# A nanobody against a helical surface of a wheat glutaredoxin domain

The surface covered here is helical, with aliphatic side chains lying among a few polar and charged ones. It belongs to a glutaredoxin domain-containing protein from wheat (Triticum), and the binder is a 112-residue nanobody.

Target sequence, possibly one domain of the protein: MVSSTNEVRRTVQERPVVVVGRPECCLAVVARHLLLRQGVNPAVLEVSYDADPATLVYALRSKDDNTKLVTDVAFPVVFVGGRLLGGLDRLITMHIAEELVPLLRQAGALWL

Starting nanobody: EVQLVESGGGLVQAGGSLRLSCVASGISIGSLVLAWYRQPPGNERDWVATIFMDLEVYADSVKGRFTVSRDNAKNTLYLQMNSLEPEDTATYYCWDVLRKIWGQGTLVTVSS

Predicted starting complex, target first:
Amino acid sequence: MVSSTNEVRRTVQERPVVVVGRPECCLAVVARHLLLRQGVNPAVLEVSYDADPATLVYALRSKDDNTKLVTDVAFPVVFVGGRLLGGLDRLITMHIAEELVPLLRQAGALWL
Amino acid sequence: EVQLVESGGGLVQAGGSLRLSCVASGISIGSLVLAWYRQPPGNERDWVATIFMDLEVYADSVKGRFTVSRDNAKNTLYLQMNSLEPEDTATYYCWDVLRKIWGQGTLVTVSS
Repeated sequence: MVSSTNEVRRTVQERPVVVVGRPECCLAVVARHLLLRQGVNPAVLEVSYDADPATLVYALRSKDDNTKLVTDVAFPVVFVGGRLLGGLDRLITMHIAEELVPLLRQAGALWL
Repeated sequence: EVQLVESGGGLVQAGGSLRLSCVASGISIGSLVLAWYRQPPGNERDWVATIFMDLEVYADSVKGRFTVSRDNAKNTLYLQMNSLEPEDTATYYCWDVLRKIWGQGTLVTVSS
């Protein structure tokens, strides 16, 4: 079942960690497994197969972020603490740098 | 410069086994997030498996038949393929997830 942009927005505001991907997105499975290993069970949402990740990210941007358009994001797209973290490569890079767990704690994900 | 070189492909009968190798140069394989992809003739590349530290994730089509592993001393990623089927015929690629670097590929042909 695919989620609308409004459903994705609501989930990003409500859950500390959200992974968004297309149906059958195998790399979203990798992202979920990495997060589960840290003790975090993310919300995993599916969007239309033809959805564009940059368009989705732009539509979900926070008003107080006033962030420029991100054009090189690919599914899966990961949100932490209501803010865009990035794709799978960003999640992995932060994990390798030992920055992921502190970010997850800051977002309240590890005490839930 | 990071380079990935695959080897071990060949012709094998259905039900047989092959082990593919991907040798990394220019960086230690222990710091890499690596994936196997395959491209059947005339089709797009399909994800097969990802290895990331002690995490191994597989596509459903290969679970129980394929095993990914690595040997840090030899700087080599392996794909052990068992119970091969004609549908496994493809060029198999090693891919560095973070640097977005592909190997040259190694052809596997599974005959009935």

Numbering runs sequentially along each chain, without an antibody scheme. The site spans two stretches of the target, Cys26 to Arg37 and Asp89 to Ile96. All structures and binding changes come from a computer model, and none is measured.

Every substitution is in the nanobody, and each variant is compared with the template, the best design so far. The first template is the starting sequence, which the model cannot place on the target with confidence.

## CDR2 and the neighboring loops

What happens when CDR2 receives F52Y and L55P? The variant ranks worse. It adds a hydroxyl to an aromatic ring and a proline that restricts the backbone, but neither design has a reliable placement, so contacts cannot explain the difference.

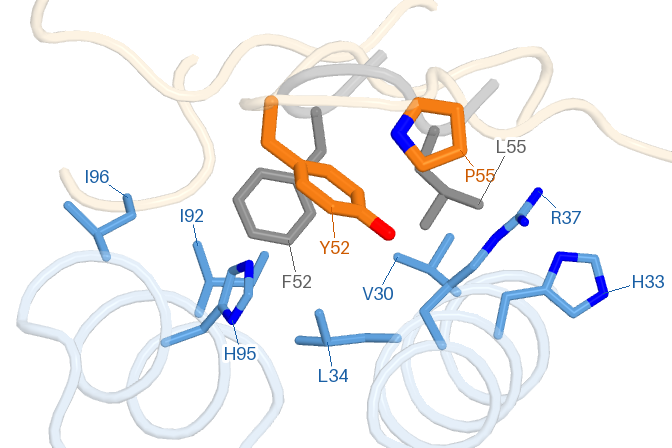
F52Y and L55P, with old side chains in gray, new ones in orange and target residues, including Leu34 and Ile92, in blue. Throughout, dashed lines are the polar contacts of just the one model drawn; the text goes by what most predictions agree on, which may be fewer bonds.

How do F52T and D54W in CDR2 fare alongside L98Y in CDR3? Predicted binding is reduced. One aromatic side chain leaves and two arrive, and the nanobody's position stays uncertain.

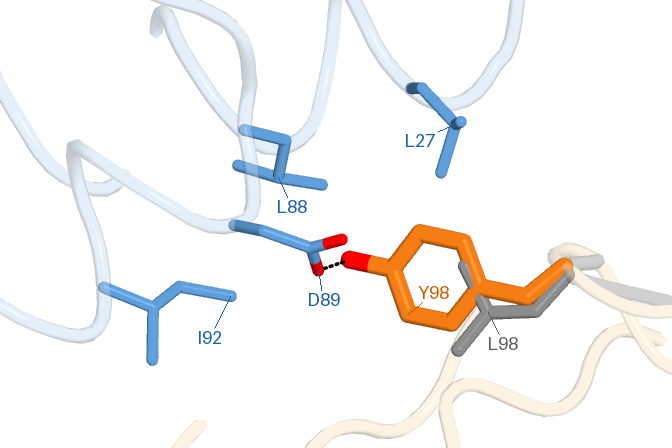
L98Y with target Leu27, Leu88, Asp89 and Ile92, the old binder laid onto the new pose.

What about two acidic residues in CDR2, F52E and L55D? The pair is computed to be unfavorable. Carboxylates are costly to bury against nonpolar groups, though without a trustworthy pose that explanation is only a guess.

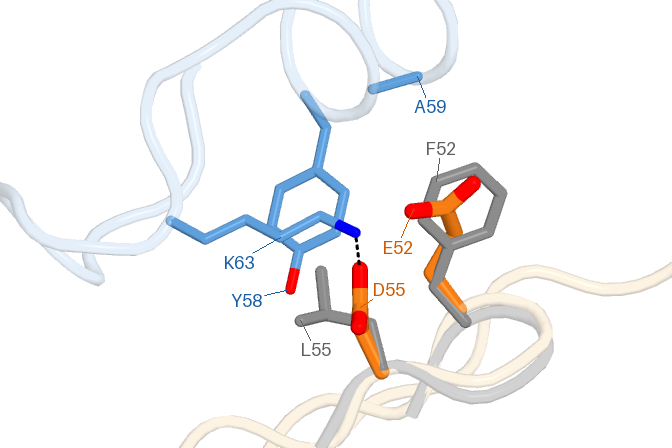
F52E and L55D with target Tyr58, Ala59 and Lys63, the old binder laid onto the new pose.

What follows from V33S in CDR1 with T50A and D54T in CDR2? This combination ranks worse. The new side chains are all small, and there is still no dependable interface to interpret. The starting sequence remains the template.

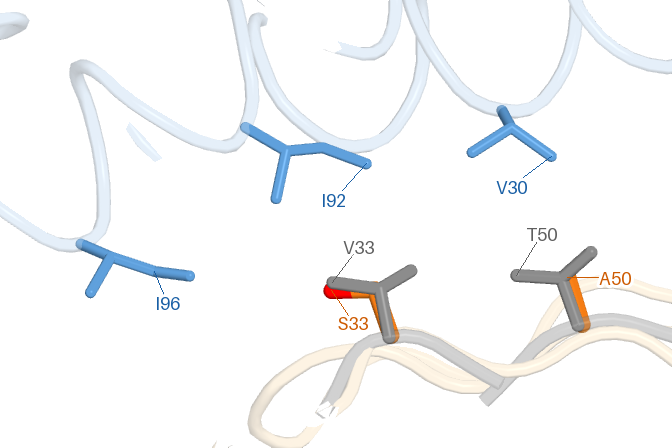
V33S and T50A with target Val30, Ile92 and Ile96.

How does the model respond to I29L and S31I in CDR1 together with F52I? Predicted binding is greatly improved, and this variant becomes the template. A credible pose appears, in which the binder's Ile52 rests against target Ile92. Its Ile31 just grazes target Ile96, while Leu29 makes no lasting contact. A branched aliphatic residue may fit beside Ile92 better than a flat ring does, but the three substitutions share the credit.

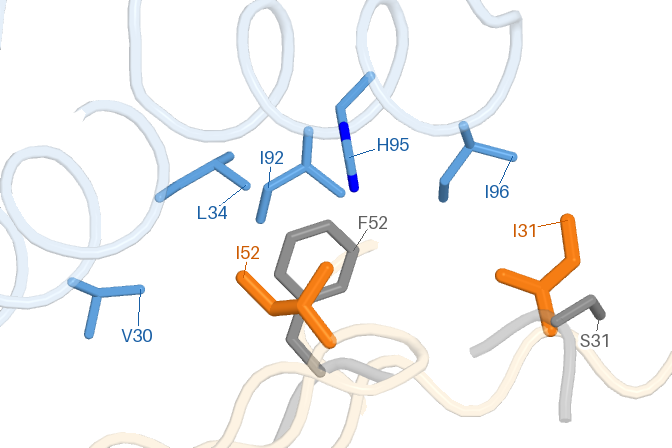
F52I and S31I with target Val30, Leu34, Ile92, His95 and Ile96.

What do L29S, I31S and I52F do to this template? The modelled interface deteriorates sharply. Two positions return to their starting residues, position 29 turns polar, and the pose becomes uncertain again, taking the contacts with target Ile92 and Ile96 with it. The three effects cannot be separated.

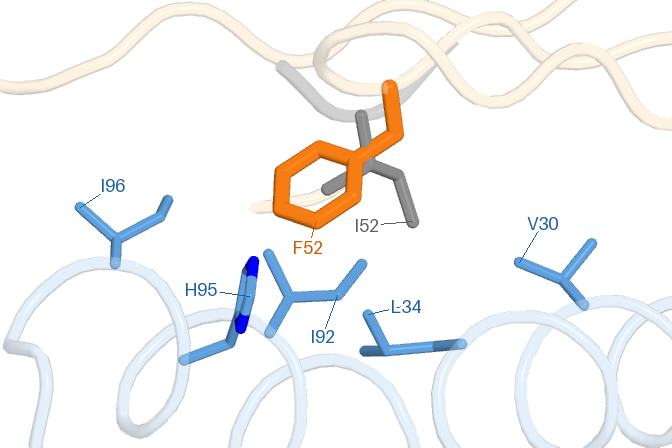
I52F with target Val30, Leu34, Ile92, His95 and Ile96.

## Across the two helical stretches

Suppose L55T in CDR2 is paired with L98F in CDR3: what then? The variant ranks far worse. In the template, Leu55 lies against target Leu34, and Leu98 against target Asp89 and Ile92. With a smaller polar residue at one position and a bulkier ring at the other, the model loses confidence in the placement. Either could be responsible.

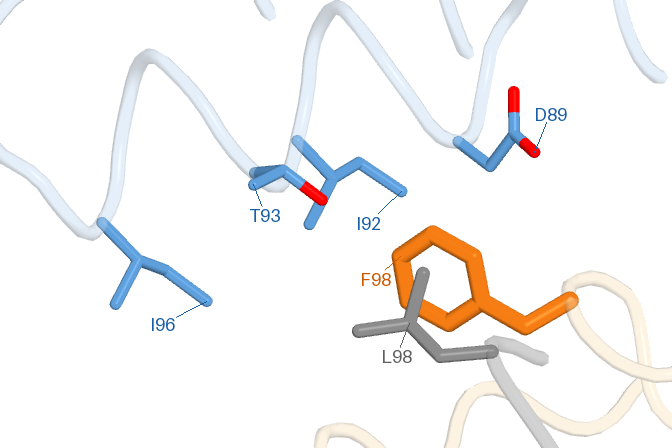
L98F with target Asp89, Ile92, Thr93 and Ile96.

How do L55M and V57Y, both in CDR2, turn out? They are predicted to be very harmful. The template's Leu55 meets target Leu34 and its Val57 meets target His33, whereas the variant has no reliable pose. Both replacements are largely nonpolar, which suggests that shape matters here as well as hydrophobicity.

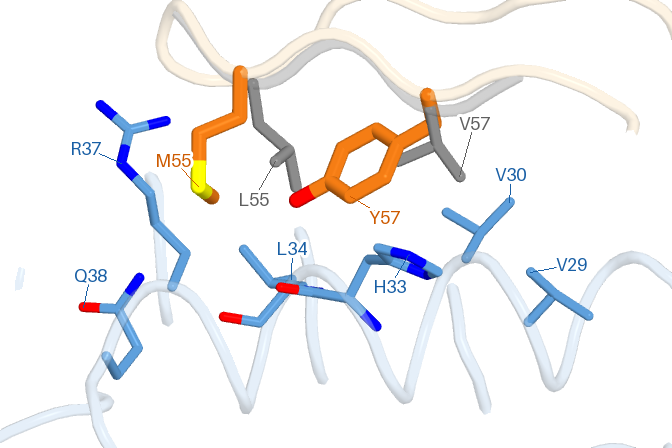
V57Y and L55M with target Val30, His33, Leu34 and Arg37, the variant laid onto the earlier design's pose.

What is the effect of M53I alone in CDR2? Predicted binding is essentially unchanged, and the template keeps its methionine. Met53 sits against target Ile96, while the shorter isoleucine only brushes His95 and Ile96. This position seems to tolerate a looser nonpolar contact.

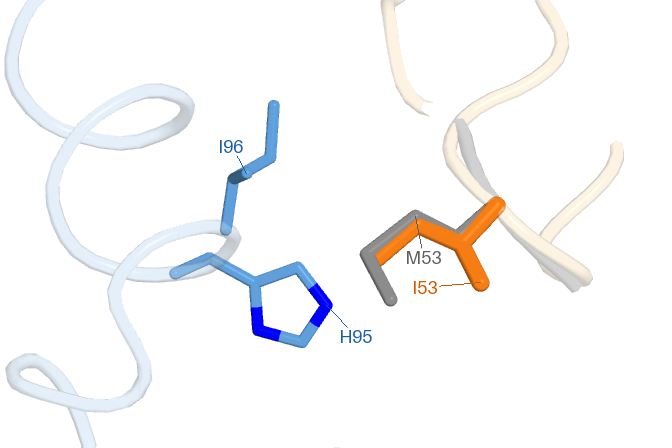
M53I with target His95 and Ile96.

And L55S by itself? It is computed to be strongly unfavorable. Serine offers a small hydroxyl-bearing side chain where leucine covered target Leu34, and the whole pose becomes doubtful. That leucine pairing probably helps anchor the nanobody.

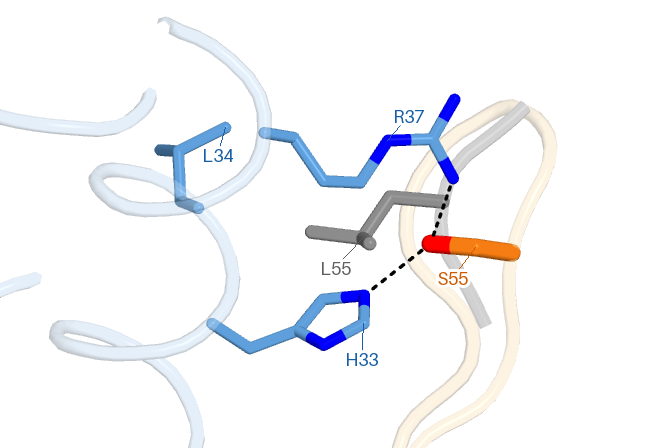
L55S with target His33, Leu34 and Arg37.

Where does L55V rank? Far worse than the template. Valine still meets target Leu34 and adds Arg37, and the binder's Met53 gains a contact with target His95. However, the salt bridge from binder Lys100 to target Asp89 disappears. The shorter side chain may shift how the nanobody sits, with consequences as far away as CDR3.

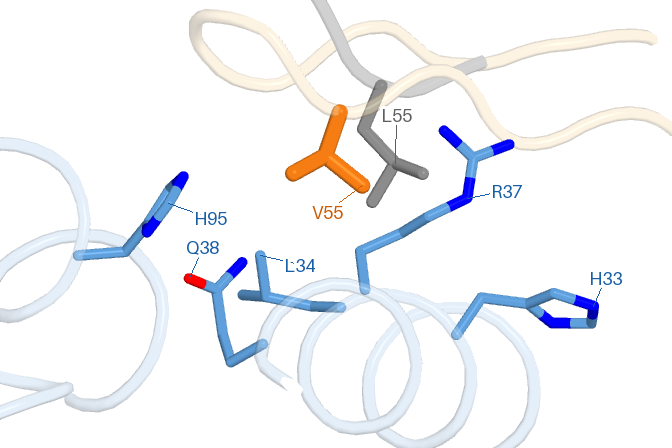
L55V with target His33, Leu34, Arg37, Gln38 and His95.

What does K100N do in CDR3? Predicted binding is reduced. Lysine pairs its positive charge with target Asp89, while the shorter, neutral asparagine finds no consistent partner. Losing the salt bridge is the likely cost.

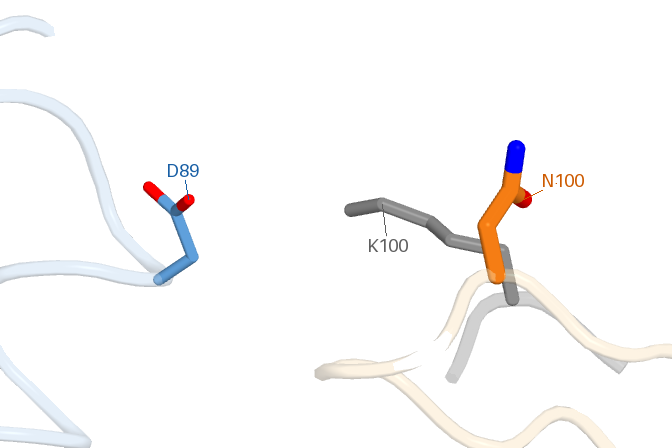
K100N with target Asp89.

Does it matter if CDR2 exchanges one isomer for another, with I52L? The modelled interface deteriorates greatly. Leucine keeps the contact with target Ile92 and also reaches Leu34, but the neighboring binder residue Met53 loses its hold on target Ile96. Moving the branch one carbon farther from the backbone may disturb the fit of the loop.

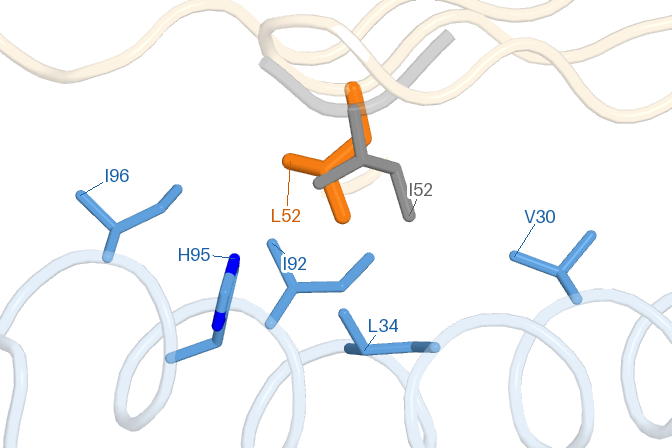
I52L with target Val30, Leu34, Ile92, His95 and Ile96.

How does an aromatic ring fare in L55F? It is predicted to be harmful, though less so than serine or valine. Phenylalanine touches target His33 and Arg37 in addition to Leu34, yet the wider reach brings no benefit. Leucine's size and shape appear to suit this spot best among the residues tried.

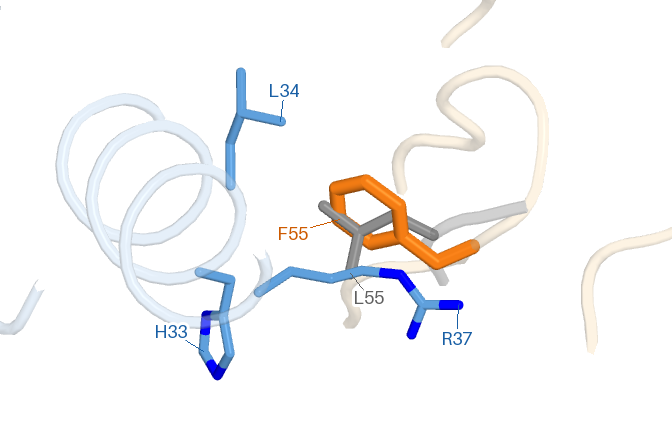
L55F with target His33, Leu34 and Arg37.

## CDR1 and the loops beside it

What comes of V33A in CDR1? The modelled interface improves, and the variant becomes the template. Both valine and alanine contact target Ile92, so the contacts do not explain the gain. Perhaps the smaller residue eases crowding where binder Ile52 and Leu98 meet that same isoleucine.

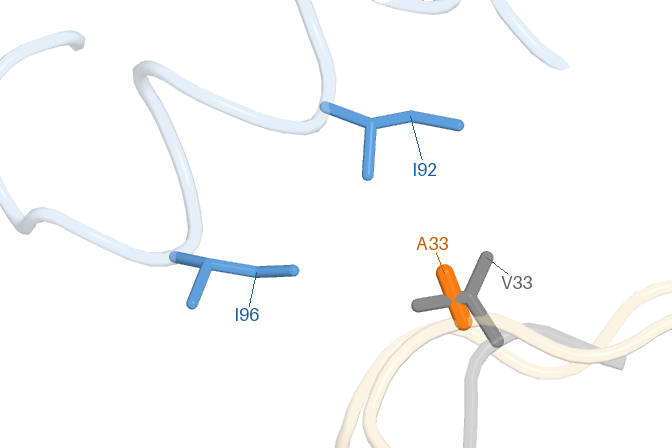
V33A with target Ile92 and Ile96.

What about V57M in CDR2 with L98S in CDR3? Predicted binding is greatly reduced. In this template, Val57 lies against target Val30 and His33, and Leu98 against Asp89 and Ile92. Lengthening one while making the other small and polar leaves no convincing pose, and the blame cannot be assigned to either alone.

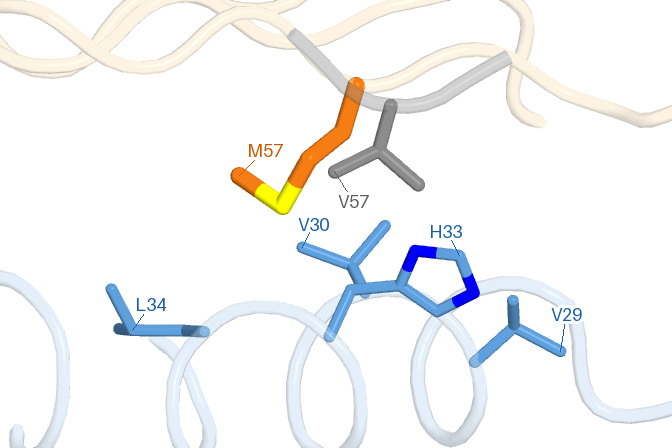
V57M with target Val29, Val30, His33 and Leu34.

How do L32S in CDR1 and E56L in CDR2 perform together? The pair is computed to be favorable and is carried forward. Leu32 rests on target Ile96, which serine barely reaches, and position 56 has no persistent target contact before or after. The contacts do not account for the improvement. A change in loop conformation or the removal of a negative charge might contribute.

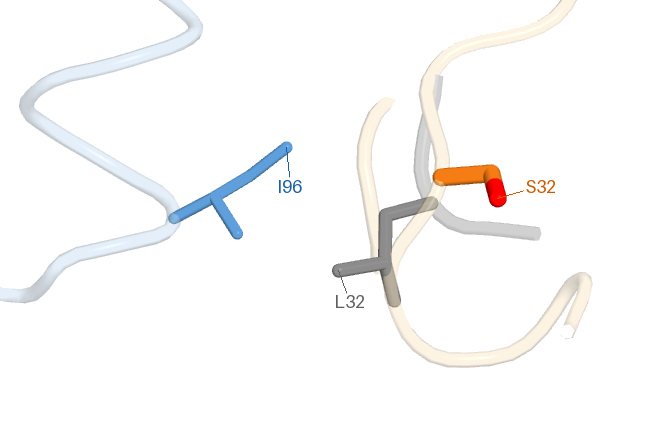
L32S with target Ile96.

## The assembled interface

That variant is the best overall. It carries I29L, S31I, L32S, V33A, F52I and E56L, ranks far better than the start, and has a confidently predicted interface.

Final nanobody: EVQLVESGGGLVQAGGSLRLSCVASGISLGISALAWYRQPPGNERDWVATIIMDLLVYADSVKGRFTVSRDNAKNTLYLQMNSLEPEDTATYYCWDVLRKIWGQGTLVTVSS

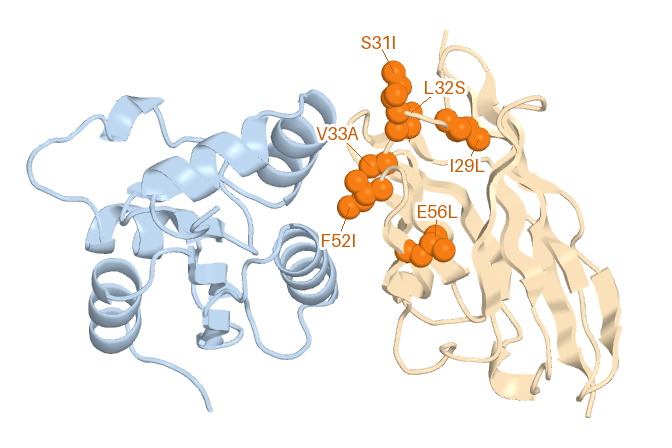
The whole final complex, with the target pale blue, the binder pale orange and side chains that differ from the start as orange spheres.

The predictions favor a closely fitted, mostly nonpolar binding face. Target Ile92 is met by the binder's Ala33, Ile52 and Leu98. Alanine is preferred to valine at 33, and isoleucine strongly to leucine at 52. Nearby, target Ile96 is covered by binder Met53, where isoleucine does about as well. At target Asp89, the model favors the positive charge of binder Lys100.

On the other stretch, target Leu34 calls for leucine at binder position 55. Binder Val57 covers target Val30 and His33, Thr50 meets Val30, and framework Trp47 lies against Cys26 and Val30. Trp47 is untested, and positions 50, 57 and 98 change only in combinations, so their individual needs are less certain.

The predictions argue against shortening, enlarging or making polar the side chain at 55, moving the branch at 52, and giving up the salt bridge. They also discourage adding contacts for their own sake, since several variants touch more target residues and still rank worse.